Designing an antibody Fv against an Alteromonadales cysteine dioxygenase

A loop lysine, contacted by both chains of the starting antibody, was the most distinctive residue of this site on cysteine dioxygenase from Alteromonadales. All structures and effects on binding described here came from computational prediction, and none from a laboratory measurement.

Target sequence: MKNTLDDVINDIQKHWRGLDSYTVEHTRTQLQKLTHTSVQEPWLARLFAEKPQSQELHRDAKHGFILLAHFEKKGLYRAPHNHGAGWVFYALHSGEMRVTTYKQITSPDGDTTLVSRGANVIQPSNVTTYLPGDIHDTECLSDWVLMFRLTSCDFQAEKQSGRLIQFKDHTRKGLS

Starting Fv: VH: QITLKESGPTLVKPTQTLTLTCTVSGFSLTKFGVHWIRQPPGKALEWLGVIKKGGSKVYNAAFMSRLTITKDNSKNQVVLTMNNMDPVDTATYYCAREKENGDYFEYWGQGTLVTVSS VL: DIQMTQSPSSLSASVGDRVTITCKASQDLEYDLAWYQQKPGKAPKLLIYDAKTRHTGVPDRFSGSGYGTDFTFTISSLQPEDIATYFCQQYASWPDTFGQGTKLEIK

The two are predicted to dock like this:
Amino acid sequence: MKNTLDDVINDIQKHWRGLDSYTVEHTRTQLQKLTHTSVQEPWLARLFAEKPQSQELHRDAKHGFILLAHFEKKGLYRAPHNHGAGWVFYALHSGEMRVTTYKQITSPDGDTTLVSRGANVIQPSNVTTYLPGDIHDTECLSDWVLMFRLTSCDFQAEKQSGRLIQFKDHTRKGLS
Amino acid sequence: QITLKESGPTLVKPTQTLTLTCTVSGFSLTKFGVHWIRQPPGKALEWLGVIKKGGSKVYNAAFMSRLTITKDNSKNQVVLTMNNMDPVDTATYYCAREKENGDYFEYWGQGTLVTVSS
Amino acid sequence: DIQMTQSPSSLSASVGDRVTITCKASQDLEYDLAWYQQKPGKAPKLLIYDAKTRHTGVPDRFSGSGYGTDFTFTISSLQPEDIATYFCQQYASWPDTFGQGTKLEIK
């Protein structure tokens, strides 16, 4: 029986070289295959039946990357954040998301503001990549979203170290 | 040793302005934000607001019209001012320091009970 | 504002028992949830942050788990000194909000 999840994971493992254009492009291409997976595959059928808010699909012992699946509901907003020393791929299987990107501006007083670089609506089959230093938010626009997220490292550890920063006081409209 | 201590009046009449001072030790107000949180008797904690390390403020919208938080970095003091006090504002008032890289509270002052009554 | 619904509101248990307390959030927090212990007349004490990370000096019998909207706090073997009120706090969105608390008593 076809298992696109295992095939994609194995291929990413074999070609993982760290943060370079080859790995980023290769990984994006492989994750796009996940976005075309049909519920005929048992692993995806289980995700649709359970609709987990977060499900770890793979944690790579050698390279440290983590693949997750998320079901998100309409209106779920995740405030702007960076990724510390890590990078991330968002691969949209179902639904629609809005992503706005930002540039951080620090005032002489040490306070931080974010300036919007514009928003894009992410459609099924889209895979987006955010590198170290990139800042973005997300908002679920459709009734629900199924998104695969591949992180280069453990982002909870990045948050606890202080390298991954969440900008909680920012508003969705970028006018705060 | 990190400490925070609230000081100010314990009894306030309705319509009066409350001023509480949080005196901190063992850390710099230029490196950490300080929050004000209150607890009405027998009820859940209510977050009032924060003054961040750079001096910017975030207030809970429910109190925003009558709440001011200021600080003096050189005196190690953070000051809460709340106008037009009402008996429903009777609570224990805490100042707290955020944990590094989070908006949860590792260090708390002992708290001061403020009673609002005639 | 994000509502935090904590259950049960009170709990009676024996020394040595496993105690479980839950918090449900009205919005997805990811991991942005902390647990506190508060004894009468005292300031809250941080036990767990980021849903599952034990704060320095907190005994191993205290643990947390969860993601998103559903979170669990557990005392694996209740001790006499654990009599207190326990509550959760979300910090995913301003304003921070707190659970109503669970008063824990010994039978």

Binder residues carry the prefix HC (heavy chain) or LC (light chain), and residues without a prefix belong to the target. Numbering is sequential along each chain and follows no antibody scheme.

That lysine, Lys168, began in salt bridges with HC Asp103 and LC Asp96, while its neighbour Asp169 paired with HC Lys52. On a helix, Lys159 paired with LC Asp32 and LC Asp50, and on a strand, Arg78 paired with LC Asp28 and LC Glu30. Each variant was made from the working design, meaning the best one up to that point.

1. HC Gly55Arg, in CDR-H2, was predicted to weaken binding greatly. The glycine had only grazed Asp111, and the variant could not be placed reliably on the target. The loop may have needed glycine's small size or flexibility, but there was no dependable structure to confirm this. The starting design was retained.

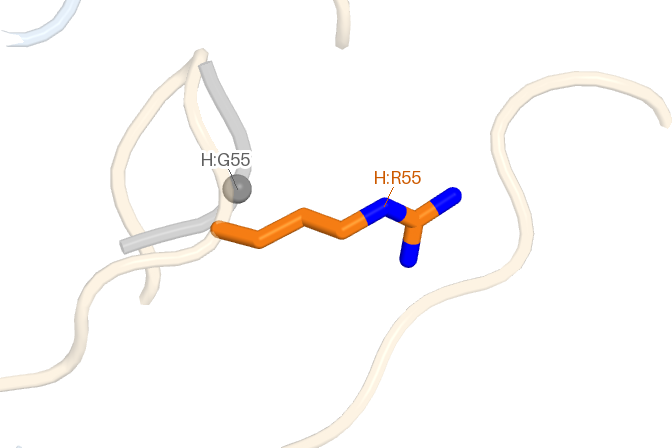
HC Gly55Arg, with the old side chain in gray and the new one in orange; target residues, blue in the close-ups, were too distant to draw here. Only one of the repeated predictions is pictured each time, with dashes for its possible hydrogen bonds; the text counts only contacts that most of the models share.

2. With HC Val58Arg, HC Asn101Gln, LC Lys52Ser and LC Ala92Tyr together, predicted affinity was far lower. HC Asn101 had rested against Gly162, HC Val58 and LC Ala92 had skimmed Asp169 and Lys168 respectively, and LC Lys52 had made no lasting contact. No trustworthy complex emerged, so the set was discarded without a culprit being identified.

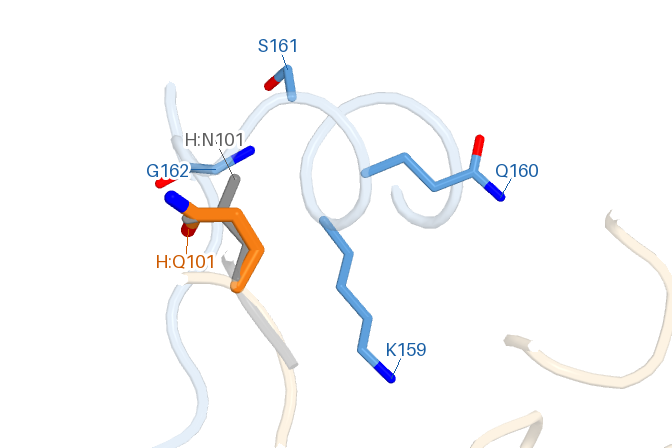
HC Asn101Gln with target residues Lys159, Gln160, Ser161 and Gly162.

3. LC Tyr91Asn, in CDR-L3, lowered predicted affinity and was dropped. The backbone at this position still hydrogen-bonded to Lys168, but LC Asp96 lost its salt bridge to that lysine and HC Asn101 left Gly162. New hydrogen bonds from CDR-H2 to Asp111 apparently did not compensate.

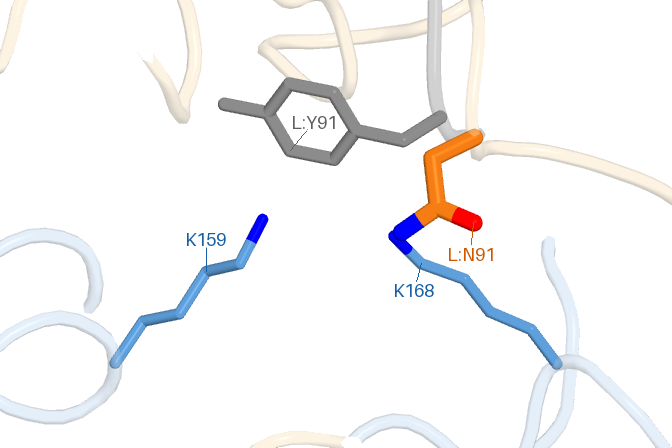
LC Tyr91Asn beside target Lys159 and Lys168.

4. LC Tyr91Glu, at the same position, was predicted to strengthen binding and gave the new working design. Glutamate kept the backbone hydrogen bond and added salt bridges to Lys159 and Lys168, while HC Tyr104 gained a hydrogen bond to Lys159. A carboxylate within reach of both lysines probably suited this positive patch better than neutral tyrosine or asparagine.

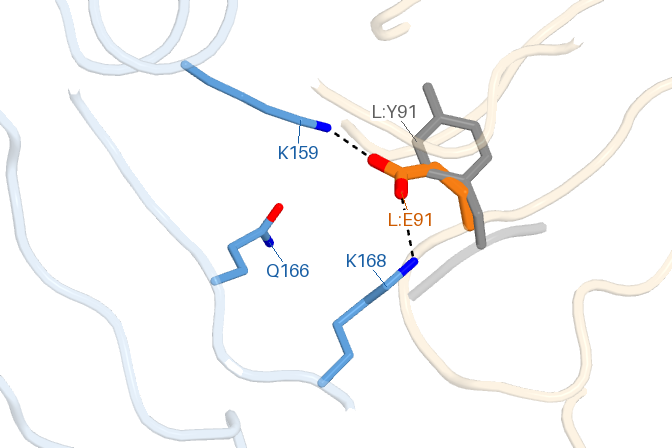
LC Tyr91Glu with target Lys159, Gln166 and Lys168.

5. LC Leu29Ile, LC Tyr31Phe, LC Thr53Ser and LC Trp94Tyr jointly raised predicted affinity, and all were carried forward. LC Phe31 lay against Phe155, Gln156 and Lys159, where tyrosine had reached only Gln156. LC Ser53 preserved the hydrogen bond to Gln160, LC Tyr94 still covered Lys168 and Asp169, and LC Ile29 stayed off the target. The broader packing may have outweighed the loss of the salt bridge from LC Glu30 to Arg78, although no mutation was tested alone.

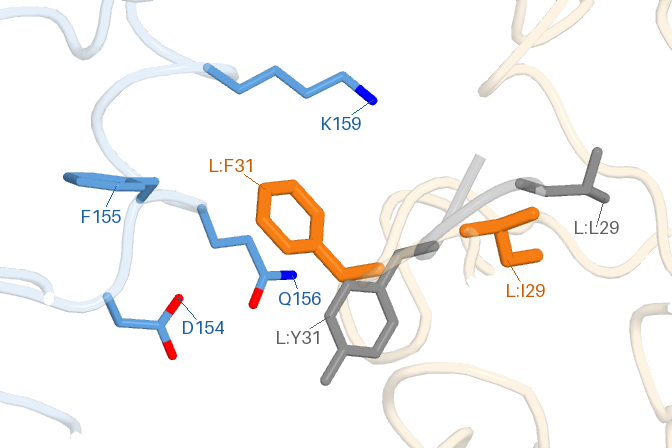
LC Tyr31Phe and LC Leu29Ile, with target Asp154, Phe155, Gln156 and Lys159.

6. For the combination of HC Ser56Thr, LC Gln27Gly, LC Ser53Asn and LC Tyr94Ala, predicted affinity was lower, and the working design stood. LC Ala94 still touched Asp169 and made a main-chain hydrogen bond with Lys168, but had no ring to lay along that lysine. LC Asn53 lost the hydrogen bond to Gln160, LC Gly27 gave up most of the contact with Leu76, and HC Thr56 lost a faint one with Asp169. Reduced packing was a plausible cause, though the four effects could not be separated.

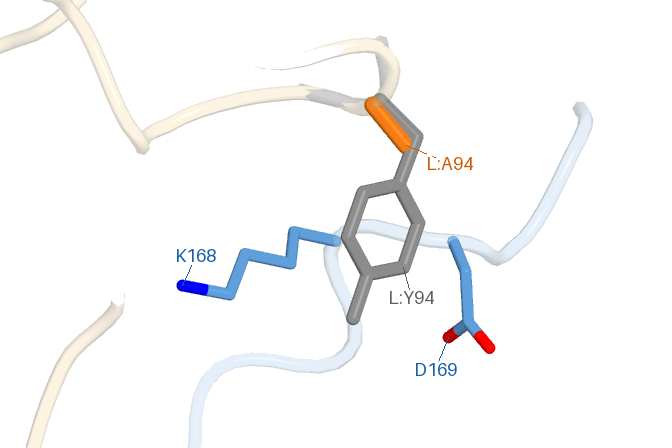
LC Tyr94Ala with target Lys168 and Asp169, the old binder superimposed on the new pose.

7. LC Ala92Asn, in CDR-L3, gave higher predicted affinity and joined the working design. Like alanine, asparagine merely brushed Lys168, so its own contacts did not explain the gain. Elsewhere, LC Asp28 returned to Leu76 and LC Glu30 switched its salt bridge from Arg149 back to Arg78, while LC Phe31 left Phe155 and LC Tyr67 left Leu68. The mutation may have acted indirectly, by changing how CDR-L1 sat on the target.

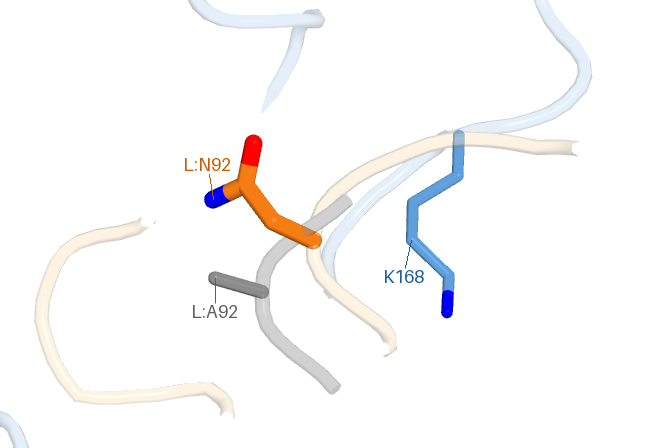
LC Ala92Asn near target Lys168.

8. A variant with HC Val58Gly, HC Tyr104Arg, LC Phe31Leu and LC Asp32Gly had lower predicted affinity and was set aside. Three of these mutations surrounded Lys159. HC Arg104 put a positive charge where tyrosine had offered a hydrogen bond, LC Leu31 reached Gln156 but no longer the lysine, and LC Gly32 lost both the salt bridge and a hydrogen bond to Gln166. The fourth removed a glancing contact with Asp169. Repulsion and lost contact around Lys159 offered a likely explanation, without singling out one mutation.

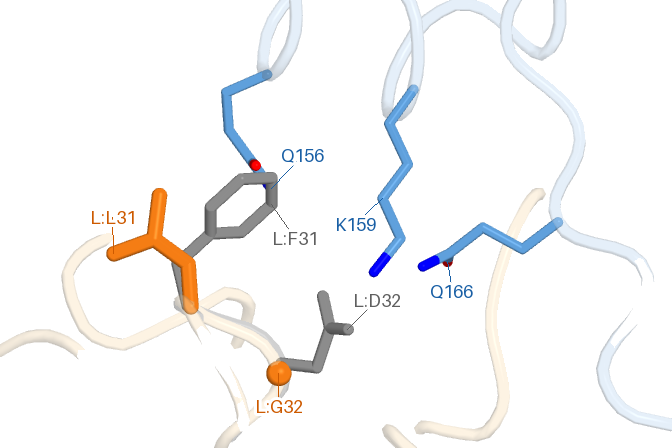
LC Phe31Leu and LC Asp32Gly with target Gln156, Lys159 and Gln166.

9. HC Asn101Tyr, in CDR-H3, left predicted affinity about the same and was not adopted. Asparagine had hydrogen-bonded to the backbone of Gln160 and rested on Gln160 and Gly162, whereas tyrosine lay over Ser161 and Gly162. The ring's packing may have roughly repaid the lost hydrogen bond.

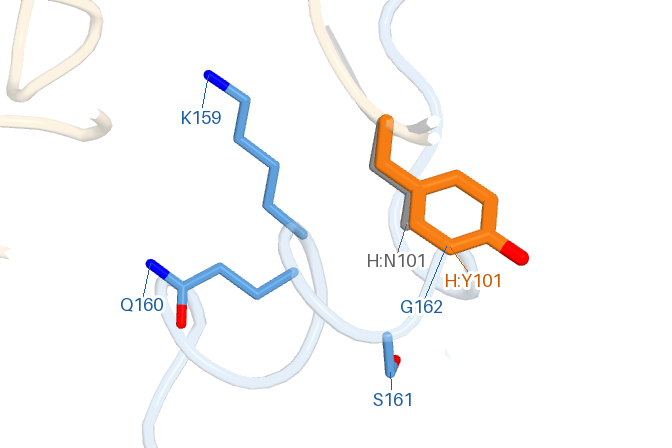
HC Asn101Tyr with target Lys159, Gln160, Ser161 and Gly162.

10. Together, HC Asp103Ser, HC Tyr104Asn, LC Glu91Arg and LC Tyr94Asn were predicted to weaken binding, and none was kept. HC Ser103 lost the salt bridge to Lys168, and HC Asn104 the hydrogen bond to Lys159. LC Arg91 replaced bridges to both lysines with a like charge beside Lys168. LC Asn94 did gain hydrogen bonds to Lys168 and Asp169, but these probably could not offset removing two acids and adding a base opposite a positive patch.

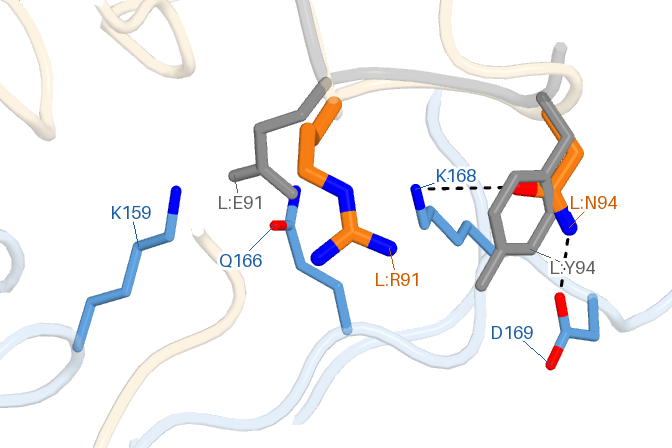
LC Glu91Arg and LC Tyr94Asn with target Lys159, Gln166, Lys168 and Asp169.

11. After LC Asp32Tyr, in CDR-L1, predicted affinity was essentially unchanged, so aspartate stayed. Its salt bridge to Lys159 and hydrogen bond to Gln166 gave way to packing against the same two residues. Lys159 also lost its hydrogen bond from HC Tyr104 and gained a backbone one with HC Asn101. This charge seemed dispensable when a ring filled the space, perhaps because LC Asp50 and LC Glu91 still paired with the lysine.

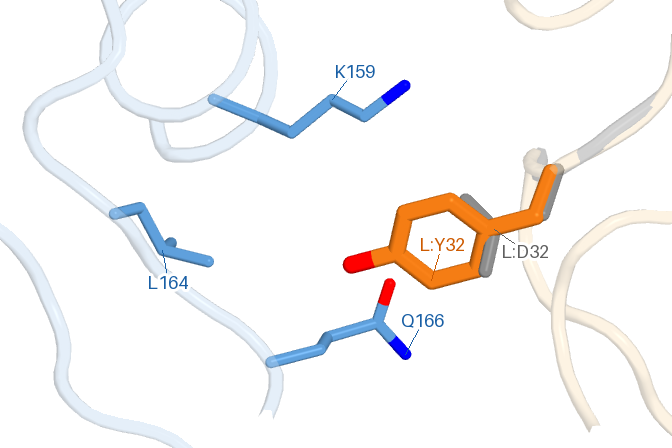
LC Asp32Tyr with target Lys159, Leu164 and Gln166.

12. HC Gly54Gln, HC Asn101Gln, HC Tyr104Glu and LC Phe31His made no clear difference to predicted affinity and were not carried forward. HC Gln54 lost a marginal contact with Asp111, HC Gln101 kept only Gly162, and LC His31 kept only Gln156. HC Glu104 scarcely reached Lys159, so a nearby acid did not guarantee a salt bridge. The lost contacts may have been minor, or offset by the extra negative charge.

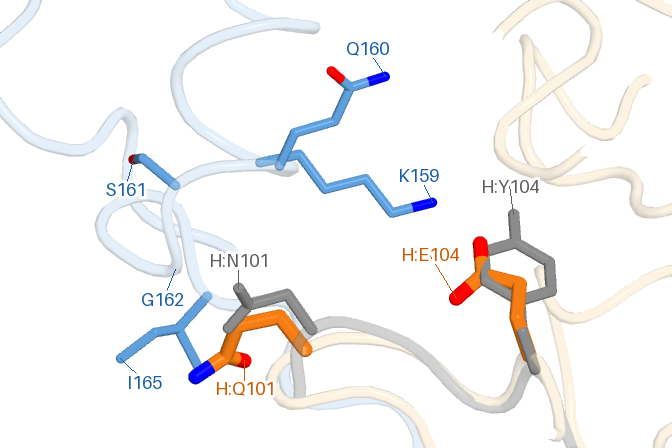
HC Asn101Gln and HC Tyr104Glu with target Lys159, Gln160, Ser161, Gly162 and Ile165.

13. With LC Ser53Ala, in CDR-L2, predicted affinity held roughly level, and serine was retained. Removing the hydroxyl removed the hydrogen bond to Gln160. That bond apparently contributed little, as is common when water can satisfy the same groups. Its loss was therefore unlikely to explain variant 6 alone.

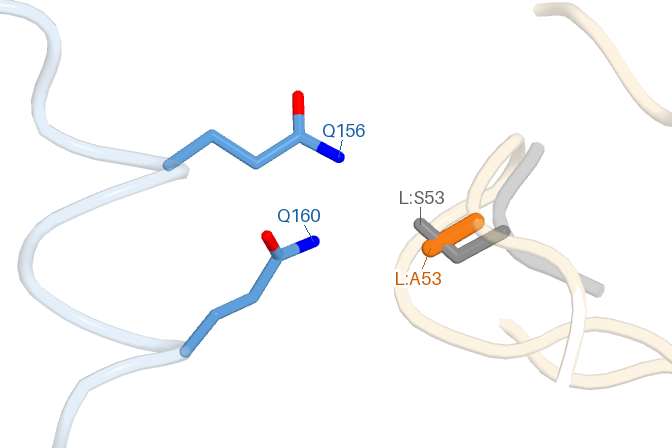
LC Ser53Ala beside target Gln156 and Gln160.

14. HC Tyr104Trp, in CDR-H3, was predicted to leave binding much as it was, and the working design did not change. Tryptophan only skimmed Lys159, where tyrosine had made a hydrogen bond, and LC Phe31 also slipped off that lysine. As in variants 11 and 12, the bond from HC Tyr104 appeared expendable.

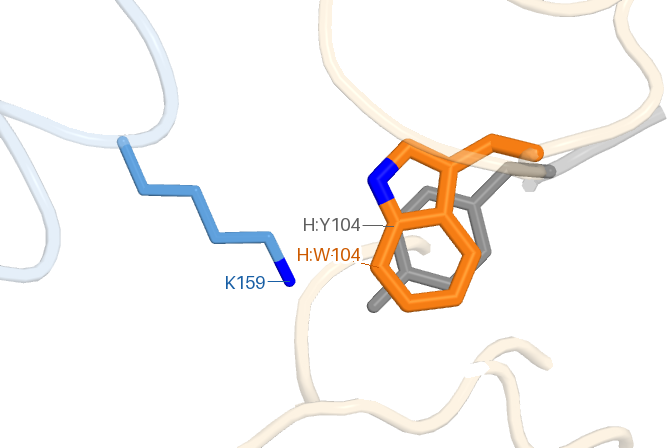
HC Tyr104Trp near target Lys159.

15. LC Asp28Glu, in CDR-L1, was predicted to weaken binding and was rejected. Aspartate had rested on Leu76 and formed a salt bridge with Arg78, whereas glutamate lay against Ser54 and Arg78 without the bridge. LC Glu30 also left Arg78 for Arg149, and LC Tyr67 lost contact with Gln53. Although the charge was conserved, one extra methylene seemed enough to spoil the geometry around the arginine.

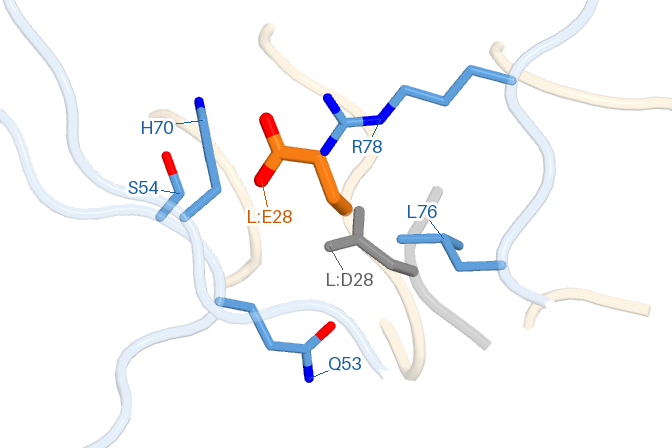
LC Asp28Glu with target Gln53, Ser54, His70, Leu76 and Arg78.

16. When LC Ile29Leu, LC Leu33Val, LC Asn92Ala and LC Tyr94Trp were combined, predicted affinity was far lower, and the variant was discarded. The mutated residues' own contacts did not account for this: the first two stayed off the target, LC Ala92 grazed Lys168, and LC Trp94 covered Lys168 and Asp169 as tyrosine had. However, LC Asp28 left Leu76 and LC Glu30 moved from Arg78 to Arg149, reversing shifts seen in variant 7. Losing LC Asn92 may thus have contributed, but the size of the drop remained unexplained.

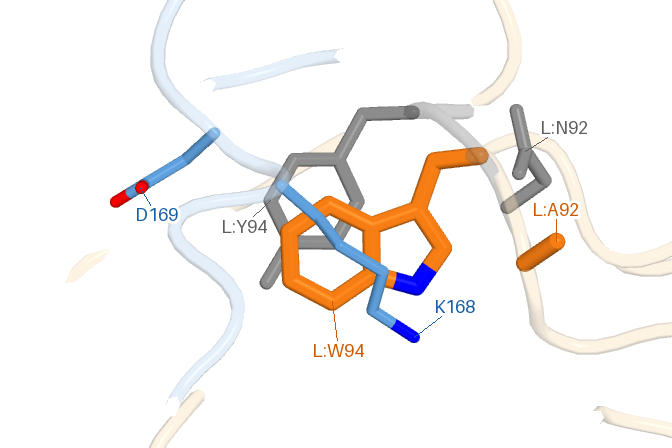
LC Tyr94Trp and LC Asn92Ala with target Lys168 and Asp169.

17. LC Glu91Tyr, a return to the starting residue, lowered predicted affinity, so glutamate remained. Tyrosine preserved the backbone hydrogen bond to Lys168 but lost both salt bridges. Lys159 also lost its hydrogen bond from HC Tyr104 and its packing with LC Asp50. This mirrored variant 4 and supported the inference that the carboxylate mattered.

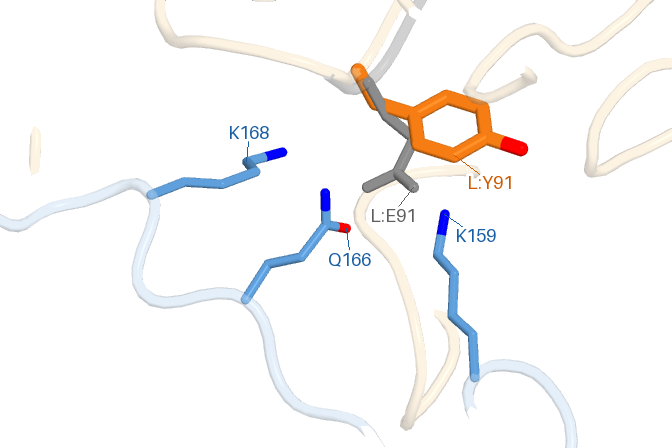
LC Glu91Tyr with target Lys159, Gln166 and Lys168.

The best design overall was variant 7, with far higher predicted affinity than the start and a confidently modelled interface. It carried LC Leu29Ile, LC Tyr31Phe, LC Thr53Ser, LC Tyr91Glu, LC Ala92Asn and LC Trp94Tyr, with the heavy chain unchanged.

Final Fv: VH: QITLKESGPTLVKPTQTLTLTCTVSGFSLTKFGVHWIRQPPGKALEWLGVIKKGGSKVYNAAFMSRLTITKDNSKNQVVLTMNNMDPVDTATYYCAREKENGDYFEYWGQGTLVTVSS VL: DIQMTQSPSSLSASVGDRVTITCKASQDIEFDLAWYQQKPGKAPKLLIYDAKSRHTGVPDRFSGSGYGTDFTFTISSLQPEDIATYFCQQENSYPDTFGQGTKLEIK

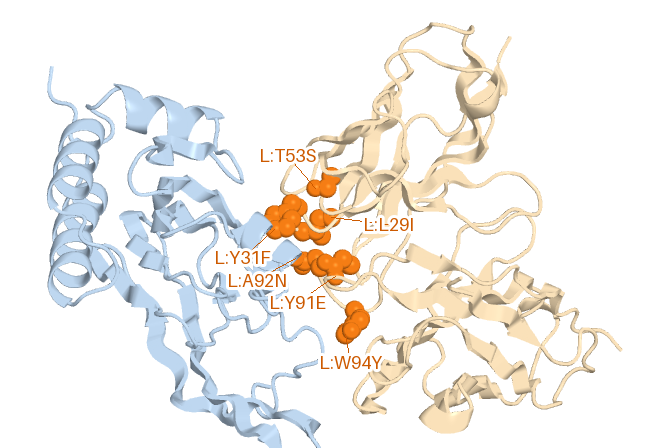
The whole final complex, with the target in pale blue, the binder in pale orange and side chains that differ from the start as orange spheres.

Above all, the predictions favored well-placed acids facing the target's basic residues. LC Glu91 bridged Lys159 and Lys168, joined by LC Asp50 and LC Asp32 at the first lysine and HC Asp103 at the second. At Arg78, they favored the short side chain of LC Asp28 alongside LC Glu30, an arrangement that LC Asn92 may have supported indirectly. HC Lys52 supplied the opposite charge for Asp169.

Around these charges, the favored design laid LC Phe31 against Gln156 and Lys159, and LC Tyr94 against Lys168 and Asp169, though neither ring was tested alone. Framework residues LC Tyr67 and LC Thr69 met the loop at Gln53 and were never varied. There was latitude for tyrosine at LC 32 or HC 101, alanine at LC 53 and tryptophan at HC 104.

The predictions disfavored tyrosine or asparagine at LC 91, a longer acid at LC 28 and arginine at HC 55. On the weaker evidence of combined mutations, they also argued against placing positive charge beside Lys159 or Lys168, and against trimming the side chains that contacted those lysines to glycine or alanine.